Engineer: Here are the target, an FCD domain-containing protein from Paracoccus, and the starting design, an 87-residue minibinder.

Target: MTSDPKTLLDLFEALAEIEALCATLAAQRARASDLRRLEDALRRMEVAAPPEYPQLNLDFHDRVCRMSRNGELARLACGLRHRLAPLRHVQLAHADRQERSMREHQALVDAIGVRDGPLAGSIMRAHQRIAMREVLFLHEPSAV

Starting design: MDEFYKEYYGEYGASPKVVAEFLEARREFAIAYAKDDAEGIKKSYEKAAELYKKNGQLDFIKNFLSGRIYILEEFGIDTSEFKKLLE

Here is the predicted structure of the unmutated complex.
């Protein structure tokens, strides 16, 4: 897997759509305690040391997807996310990306907090598409 | 007010009207962000800041404002008055 651009595009597309659906459902189905825990997770990411951020990012996305209250969707998203995790860890090592990622996560939590499913899905999809473009840029053969 | 919002915001002592106004500002902020709309980001943030000032500086509004001030900075918006408000 992993270095073929077509496979990476397919994998990111699948993840983007499934996580967008998970975010949509999370906004519609989250309980108050779910949102409190999501807000807590976001605060931990905000203050995380840079090496901690990539794992906290995985945990944050898993929580959003479990908040969809659809275990099958959460399981599919988890599998896809972990297949991409090694490349995402490299991409997320940059402080600039961590700052942009936090901004994107904040907006997602706002959409979930106001229970706007379509907005939450749209924000998640855009978030994943930004990640895809950045990973593909890093994965291109030689910029030298 | 939706039972979800009563459960989430009820411990803060805010009236249903204040919660509804805050939720509208929060939604507007997320929409503006999704569109890269700096003016919308500023206006929605200002709406939440006014609610904060007028309603006893409620903690959940403070948390919203404090947690998102860096977004304003990323869009080049002057945050000096908001930082004073949040001190």
């Amino acid at each position: 897997m992993t270095s073929d651009p077509k496979t990476l595009l397919d994998l990111f597309e699948a993840l983007a759509e499934i996580e967008a659906l998970c975010a949509t459902l999370a906004a519609q189905r989250a309980r108050a305690s779910d949102l409190r825990r999501l807000e807590d997770a976001l605060r931990r990411m905000e203050v995380a040391a840079p090496p901690e951020y990539p794992q906290l990012n995985l945990d944050f996305h898993d929580r959003v997807c479990r908040m969809s209250r659809n275990g099958e969707l959460a399981r599919l998203a988890c599998g896809l996310r972990h297949r991409l995790a090694p490349l995402r860890h490299v991409q997320l090592a940059h402080a600039d990306r961590q700052e942009r990622s936090m901004r994107e996560h904040q907006a997602l939590v706002d959409a979930i907090g106001v229970r706007d499913g379509p907005l939450a899905g749209s924000i998640m999809r855009a978030h994943q598409r930004i990640a895809m473009r950045e990973v593909l840029f890093l994965h291109e053969p030689s910029a030298v | 007010m939706d039972e979800f919002y009563k459960e989430y915001y009820g411990e803060y002592g805010a009236s249903p009207k204040v919660v509804a106004e805050f939720l509208e500002a929060r939604r507007e902020f997320a929409i503006a962000y999704a569109k890269d709309d700096a003016e919308g980001i500023k206006k929605s943030y200002e709406k939440a800041a006014e609610l904060y000032k007028k309603n006893g500086q409620l903690d959940f509004i403070k948390n919203f404002l404090s947690g998102r001030i860096y977004i304003l900075e990323e869009f080049g918006i002057d945050t000096s008055e908001f930082k004073k408000l949040l001190e």

How does the binder sit?

Analyst: Its helix 1 lays F4, Y5 and Y8 against target A30 to E39 and V114 to R115. Helix 2 runs along target R103 to L119, and helix 4 meets target E99 to D110. All structures and outcomes here come from computation, not from experiment.

Engineer: Is the R26M/R27Y variant a weaker or stronger partner for the target?

Analyst: Much weaker, the prediction says. In helix 2, R26 forms salt bridges with target E39 and D110, and R27 with target D116. The variant removes both positive charges and cannot be placed reliably, so neither edit can be singled out.

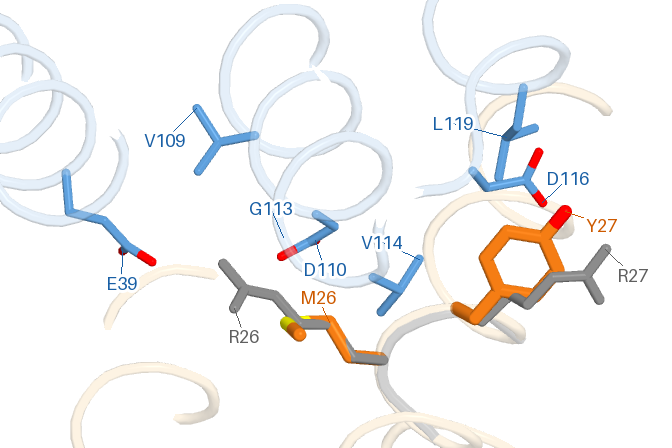
R26M/R27Y overlaid near target E39, D110 and D116, with old side chains gray, new ones orange and target residues blue. Throughout, dashed lines are the polar contacts of just the one model drawn; the text follows the consensus of the predictions, so the two can differ.

Engineer: Does Y8I/E11Y damage binding?

Analyst: It does; predicted binding suffers badly. In helix 1, Y8 lies against target A32, L35 and R36, while E11 pairs with that arginine. Losing the ring and the acid together may loosen this helix, and no dependable pose emerges.

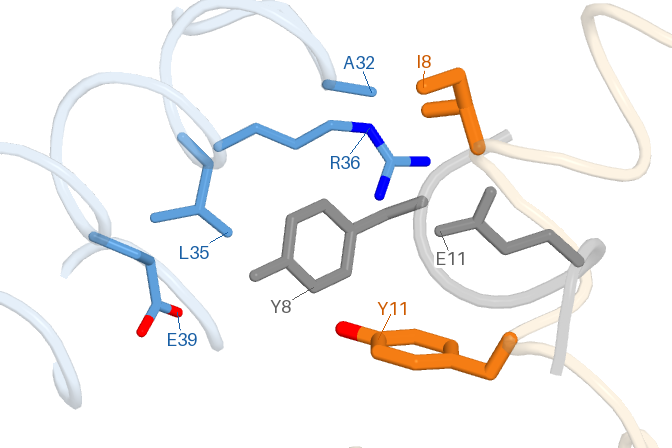
Y8I/E11Y overlaid beside target A32, L35, R36 and E39.

Engineer: Tell me what Y33D/E74A does to affinity.

Analyst: Raises it greatly in the prediction, making this the baseline. In helix 4, A74 removes an acid that sat near target E99, plausibly relieving repulsion. In helix 2, D33 only grazes target R103 and A107, where tyrosine made good contact. Binder D36 and F75 now engage R103, though helix 1 loses some contacts. Either edit could be responsible so far.

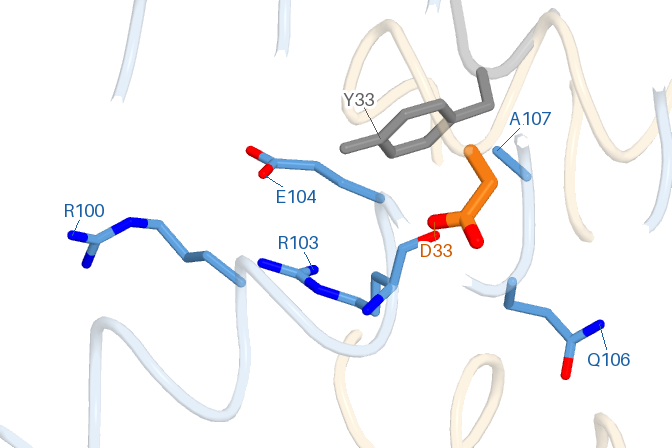
Y33D beside target R103, E104 and A107.

Engineer: Is F64Y/R68A/A74I a weaker or stronger partner?

Analyst: Far weaker, it appears, with no trustworthy modelled pose. All three lie in helix 4. F64 and A74 only brush the target, whereas R68 contacts target Q106 and pairs with D110. Removing it is a plausible cause, though not an isolated one.

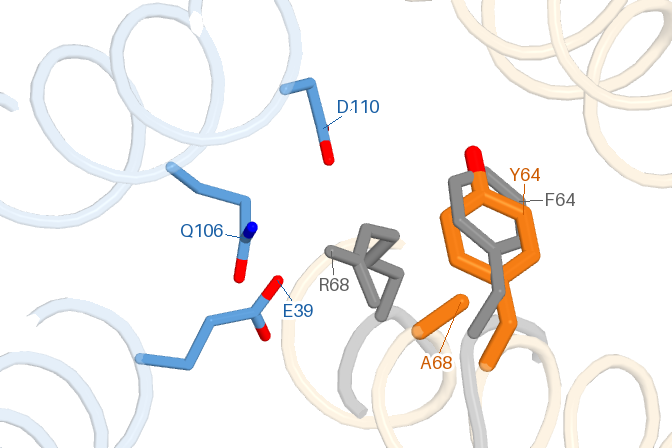
F64Y/R68A overlaid near target E39, Q106 and D110.

Engineer: Assess whether I31L damages binding.

Analyst: It does; computed binding falls sharply. Both side chains rest on target L119 from helix 2, and binder R68 even gains a salt bridge with target E39. The contacts don't explain the loss.

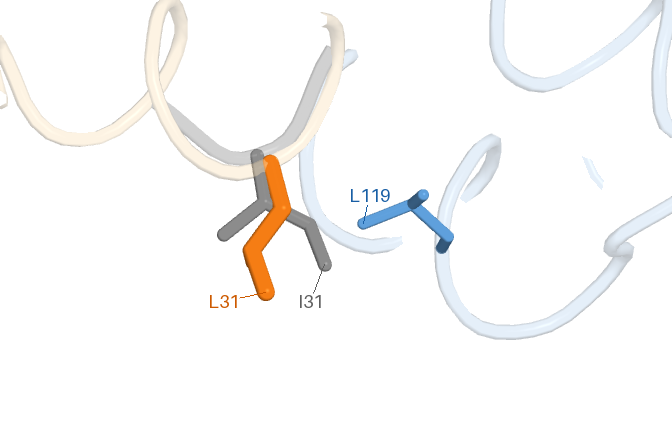
I31L next to target L119.

Engineer: What does A30E do to affinity?

Analyst: Lowers it steeply in the model, leaving no reliable pose. Binder A30, in helix 2, sits against target A107. Glutamate probably brings unwelcome charge into a snug site near target D110.

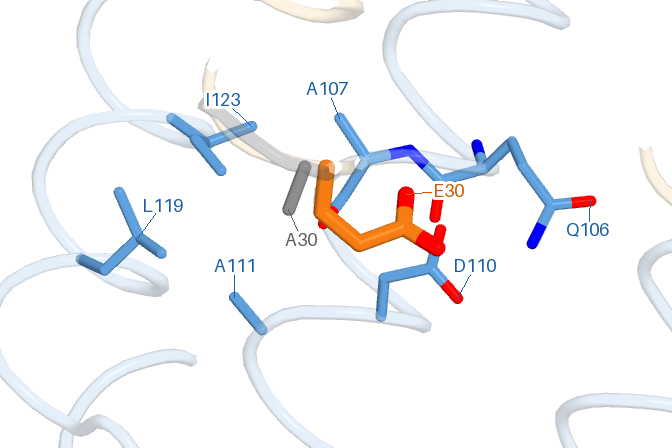
A30E overlaid among target A107, D110, L119 and I123.

Engineer: Is R26L weaker or stronger?

Analyst: Much weaker, by prediction, and its placement is uncertain. Leucine cannot keep the salt bridges to target E39 and D110, but it also changes the shape presented to V114. Charge and fit are both possible explanations.

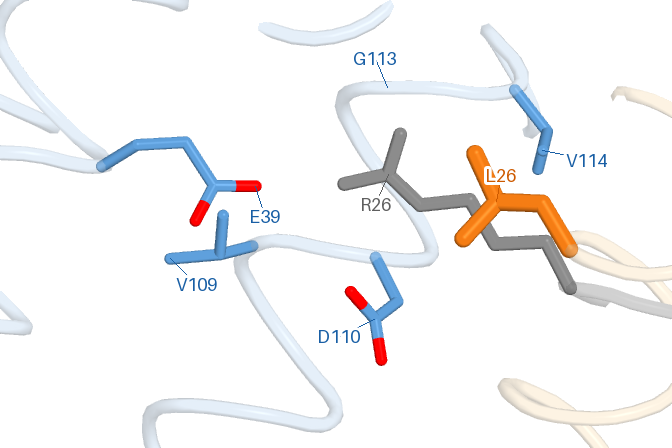
R26L near target E39, D110 and V114.

Engineer: Does Y8D/R27N/D33E damage binding?

Analyst: It does; predicted binding drops heavily, with no convincing pose. D8 replaces a ring with an acid near target L35 and E39, and N27 gives up the charge pairing with target D116. Either could hurt, while D33 had little contact to lose.

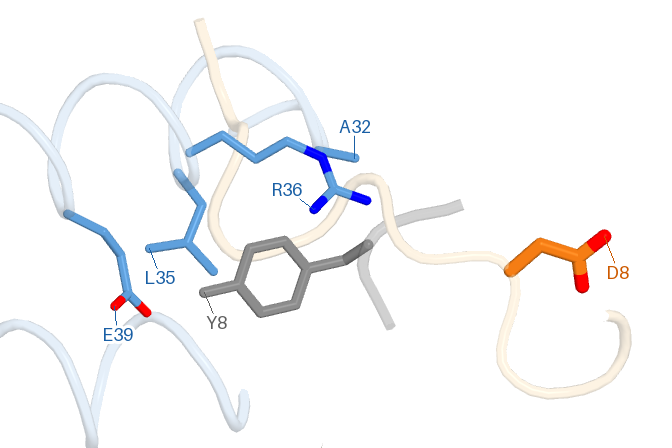
Y8D overlaid beside target L35, R36 and E39.

Engineer: Tell me what R26F/D36R does to affinity.

Analyst: Lowers it greatly in the prediction, and the binder finds no settled position. F26 puts a bulky ring by target D110 and V114. In a binder loop, D36R turns a partner of target R103 into a like charge. Their shares are unknown.

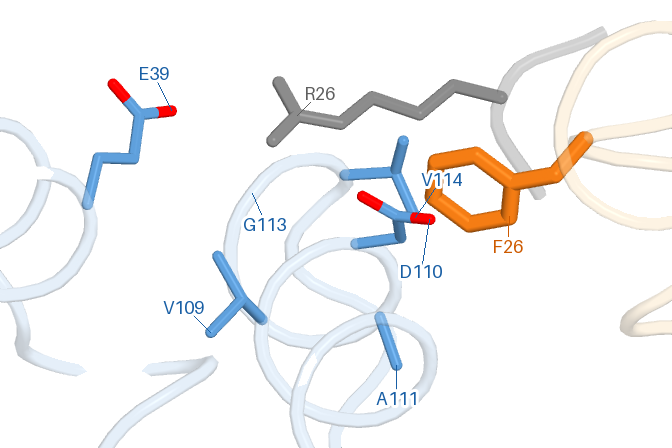
R26F near target E39, D110 and V114.

Engineer: Is F64A/R68T/Y70N a weaker or stronger partner?

Analyst: Far weaker, it appears, again without a dependable model. Helix 4 loses R68's salt bridge to target D110 and two rings that touch the target only lightly. Those rings might also support the binder's fold.

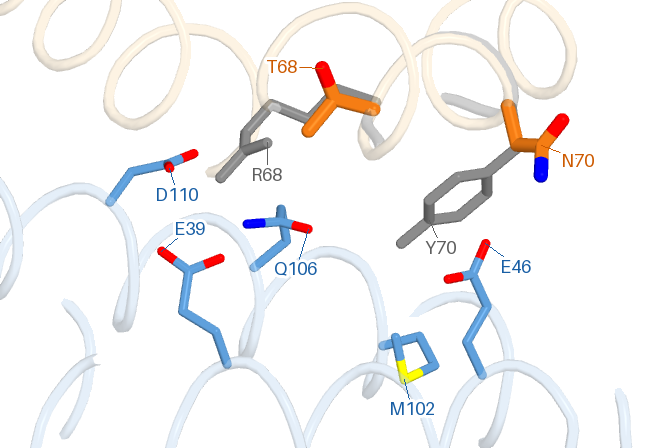
R68T/Y70N overlaid near target M102, Q106 and D110.

Engineer: Assess whether E7Y/R26K damages binding.

Analyst: It does; modelled binding suffers severely, and the pose is unresolved. E7, in helix 1, lies on target A32, where tyrosine may be too bulky. K26 stays positive but lacks arginine's reach, so keeping that charge does not suffice in this pair.

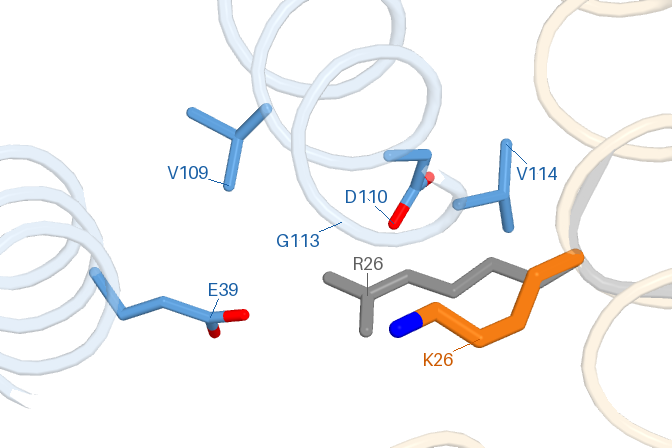
R26K overlaid near target E39, D110 and V114.

Engineer: What does Y8F/D33F/D36E do to affinity?

Analyst: Leaves it about unchanged, by prediction, so the baseline stays. F8 still covers target A32, L35 and R36 but loses the hydrogen bonds to R36 and E39. F33 adds contact with target R103, E104 and A107, while E36 lets go of R103. Gains and losses may cancel.

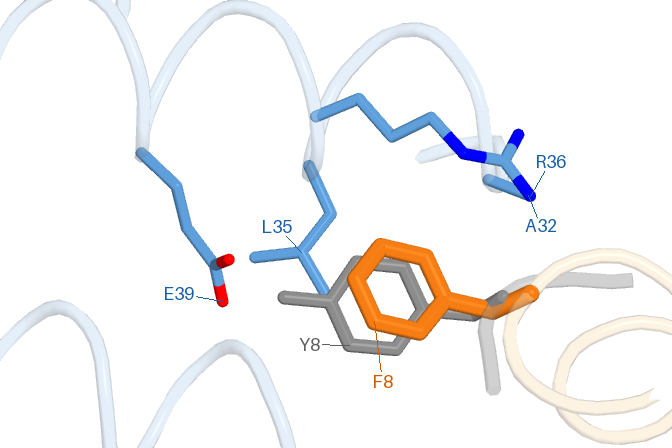
Y8F against target A32, L35, R36 and E39.

Engineer: Is D33Y weaker or stronger?

Analyst: Stronger, the prediction says, and it becomes the baseline. The restored ring lies on target R103 and A107. Helix 1 recovers F4's contacts with target A30 and L35 and E11's salt bridge with target R36, although binder D36 and F75 release R103. Only E74A now differs from the start, so that edit accounts for the earlier gain.

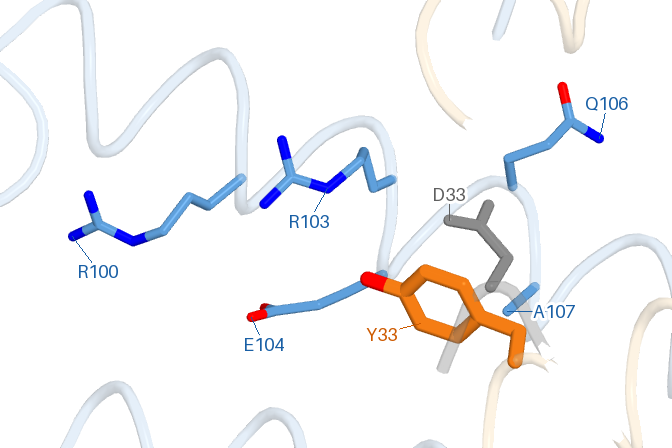
D33Y beside target R103, E104 and A107.

Engineer: Does R26V/A30V/Y70F damage binding?

Analyst: It doesn't; predicted binding improves, and all three edits enter the baseline. V26 fits against target D110 and V114 without salt bridges, so arginine is dispensable in this setting. V30 extends alanine's contact with target D110 to the hydrophobic L119 and I123. F70 stays on target M102 and R103 but gives up hydrogen bonds to their backbone. Better nonpolar fit may compensate, though no single edit can take the credit.

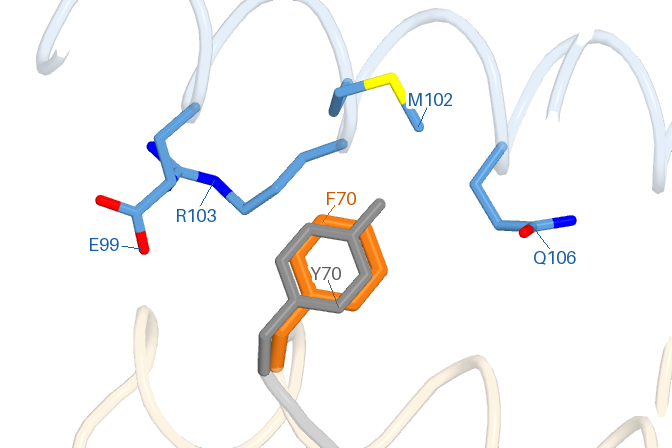
Y70F near target M102, R103 and Q106.

Engineer: Tell me what Y5F/R27N/F70Y does to affinity.

Analyst: Lowers computed affinity considerably. F5 lacks the hydroxyl that bonded to the backbone of target V114. N27 only skims V114 and loses the salt bridge to target D116, and Y70 keeps target R103 but leaves M102. The loosened hold on the V114 to D116 stretch may matter most.

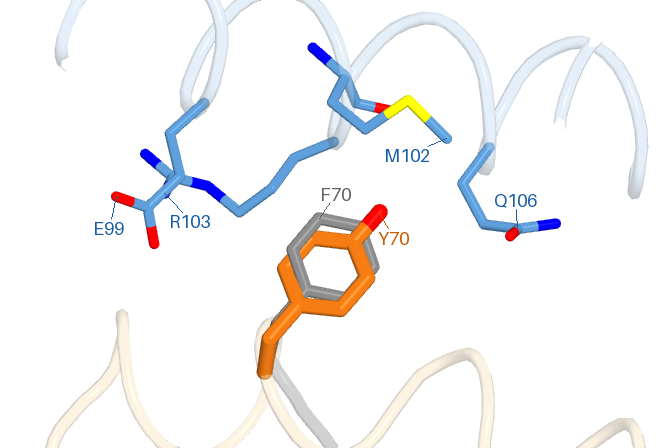
F70Y near target M102, R103 and Q106.

Engineer: Is R27Y a weaker or stronger partner?

Analyst: Weaker, it appears from the model. Tyrosine still contacts target V114 and hydrogen-bonds to D116, but that neutral bond seems a poorer match for the acid than arginine's salt bridge.

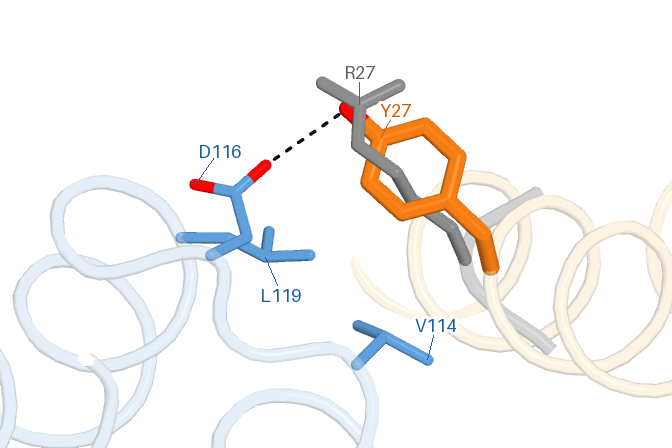
R27Y beside target V114, D116 and L119.

Engineer: Assess whether F4Q/E7D damages binding.

Analyst: It does; predicted binding suffers badly. F4 spans target A30, R31, A32, L35 and R115, whereas Q4 merely brushes R115. The shorter D7 hardly reaches target A32 and loses the backbone hydrogen bond to R36. Binder D2 also parts from R115, suggesting that helix 1 loses its seat.

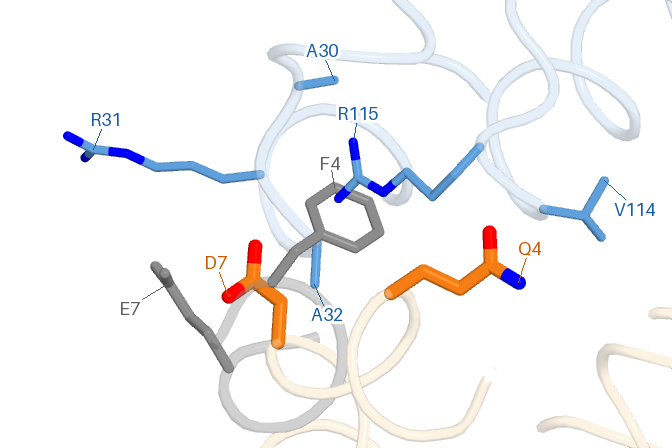
F4Q/E7D near target R31, A32 and R115, with the earlier binder overlaid on the new pose.

Engineer: What does Y5F/K42E/A74E do to affinity?

Analyst: Lowers it sharply in the prediction. F5 again loses the hydrogen bond to target V114, and position 42, in helix 3, makes no lasting target contact either way. E74 gains a salt bridge with target R103, yet binder Y33, F70 and I71 each lose contact nearby. That fits the earlier benefit of removing this acid, though the edits are not separated.

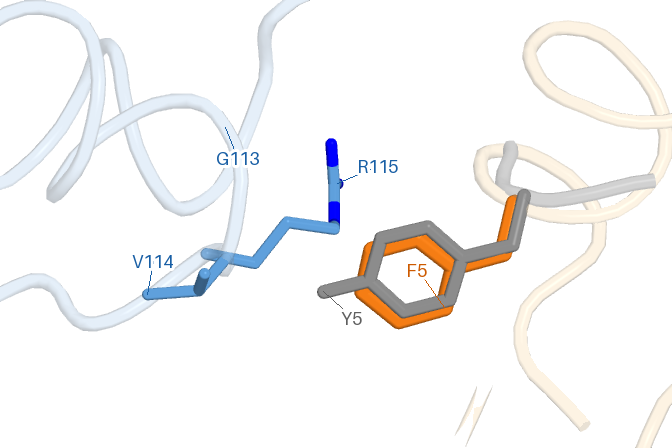
Y5F near target G113, V114 and R115.

Engineer: Which design comes out best, and what does this target want?

Analyst: The best carries R26V/A30V/Y70F/E74A. It is predicted to bind far better than the start, with a confidently modelled interface.

Final design: MDEFYKEYYGEYGASPKVVAEFLEAVREFVIAYAKDDAEGIKKSYEKAAELYKKNGQLDFIKNFLSGRIFILEAFGIDTSEFKKLLE

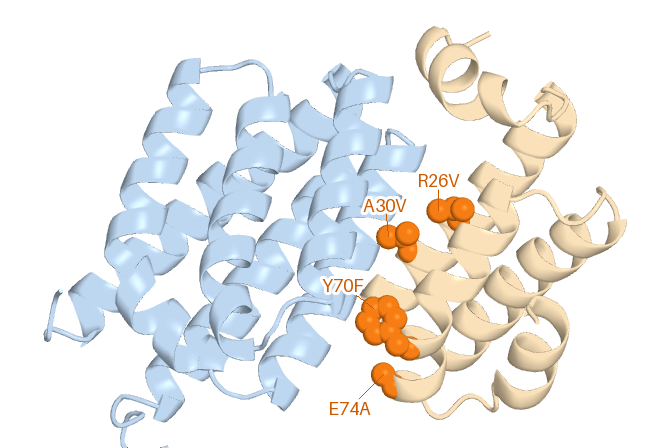
The whole final complex, target pale blue and binder pale orange, with side chains that differ from the start as orange spheres.

The predictions favor aromatic rings at binder positions 4 and 8 over target A32 and L35, with Y5 bonding to the backbone of target V114 and E7 and E11 engaging target R36. In helix 2, they favor valines at 26 and 30, tested only together with F70, and isoleucine at 31, covering target V114, L119 and I123. Binder R27 suits target D116, and R68 suits target D110. Around target R103, they favor rings at binder 33 and 70 and a small, neutral residue at 74.

They argue against glutamate at binder 30 or 74, leucine at 26 or 31, and tyrosine at 27. Variants that strip the rings from helix 1 or remove the Y5 hydroxyl also fare poorly, although each carries other edits.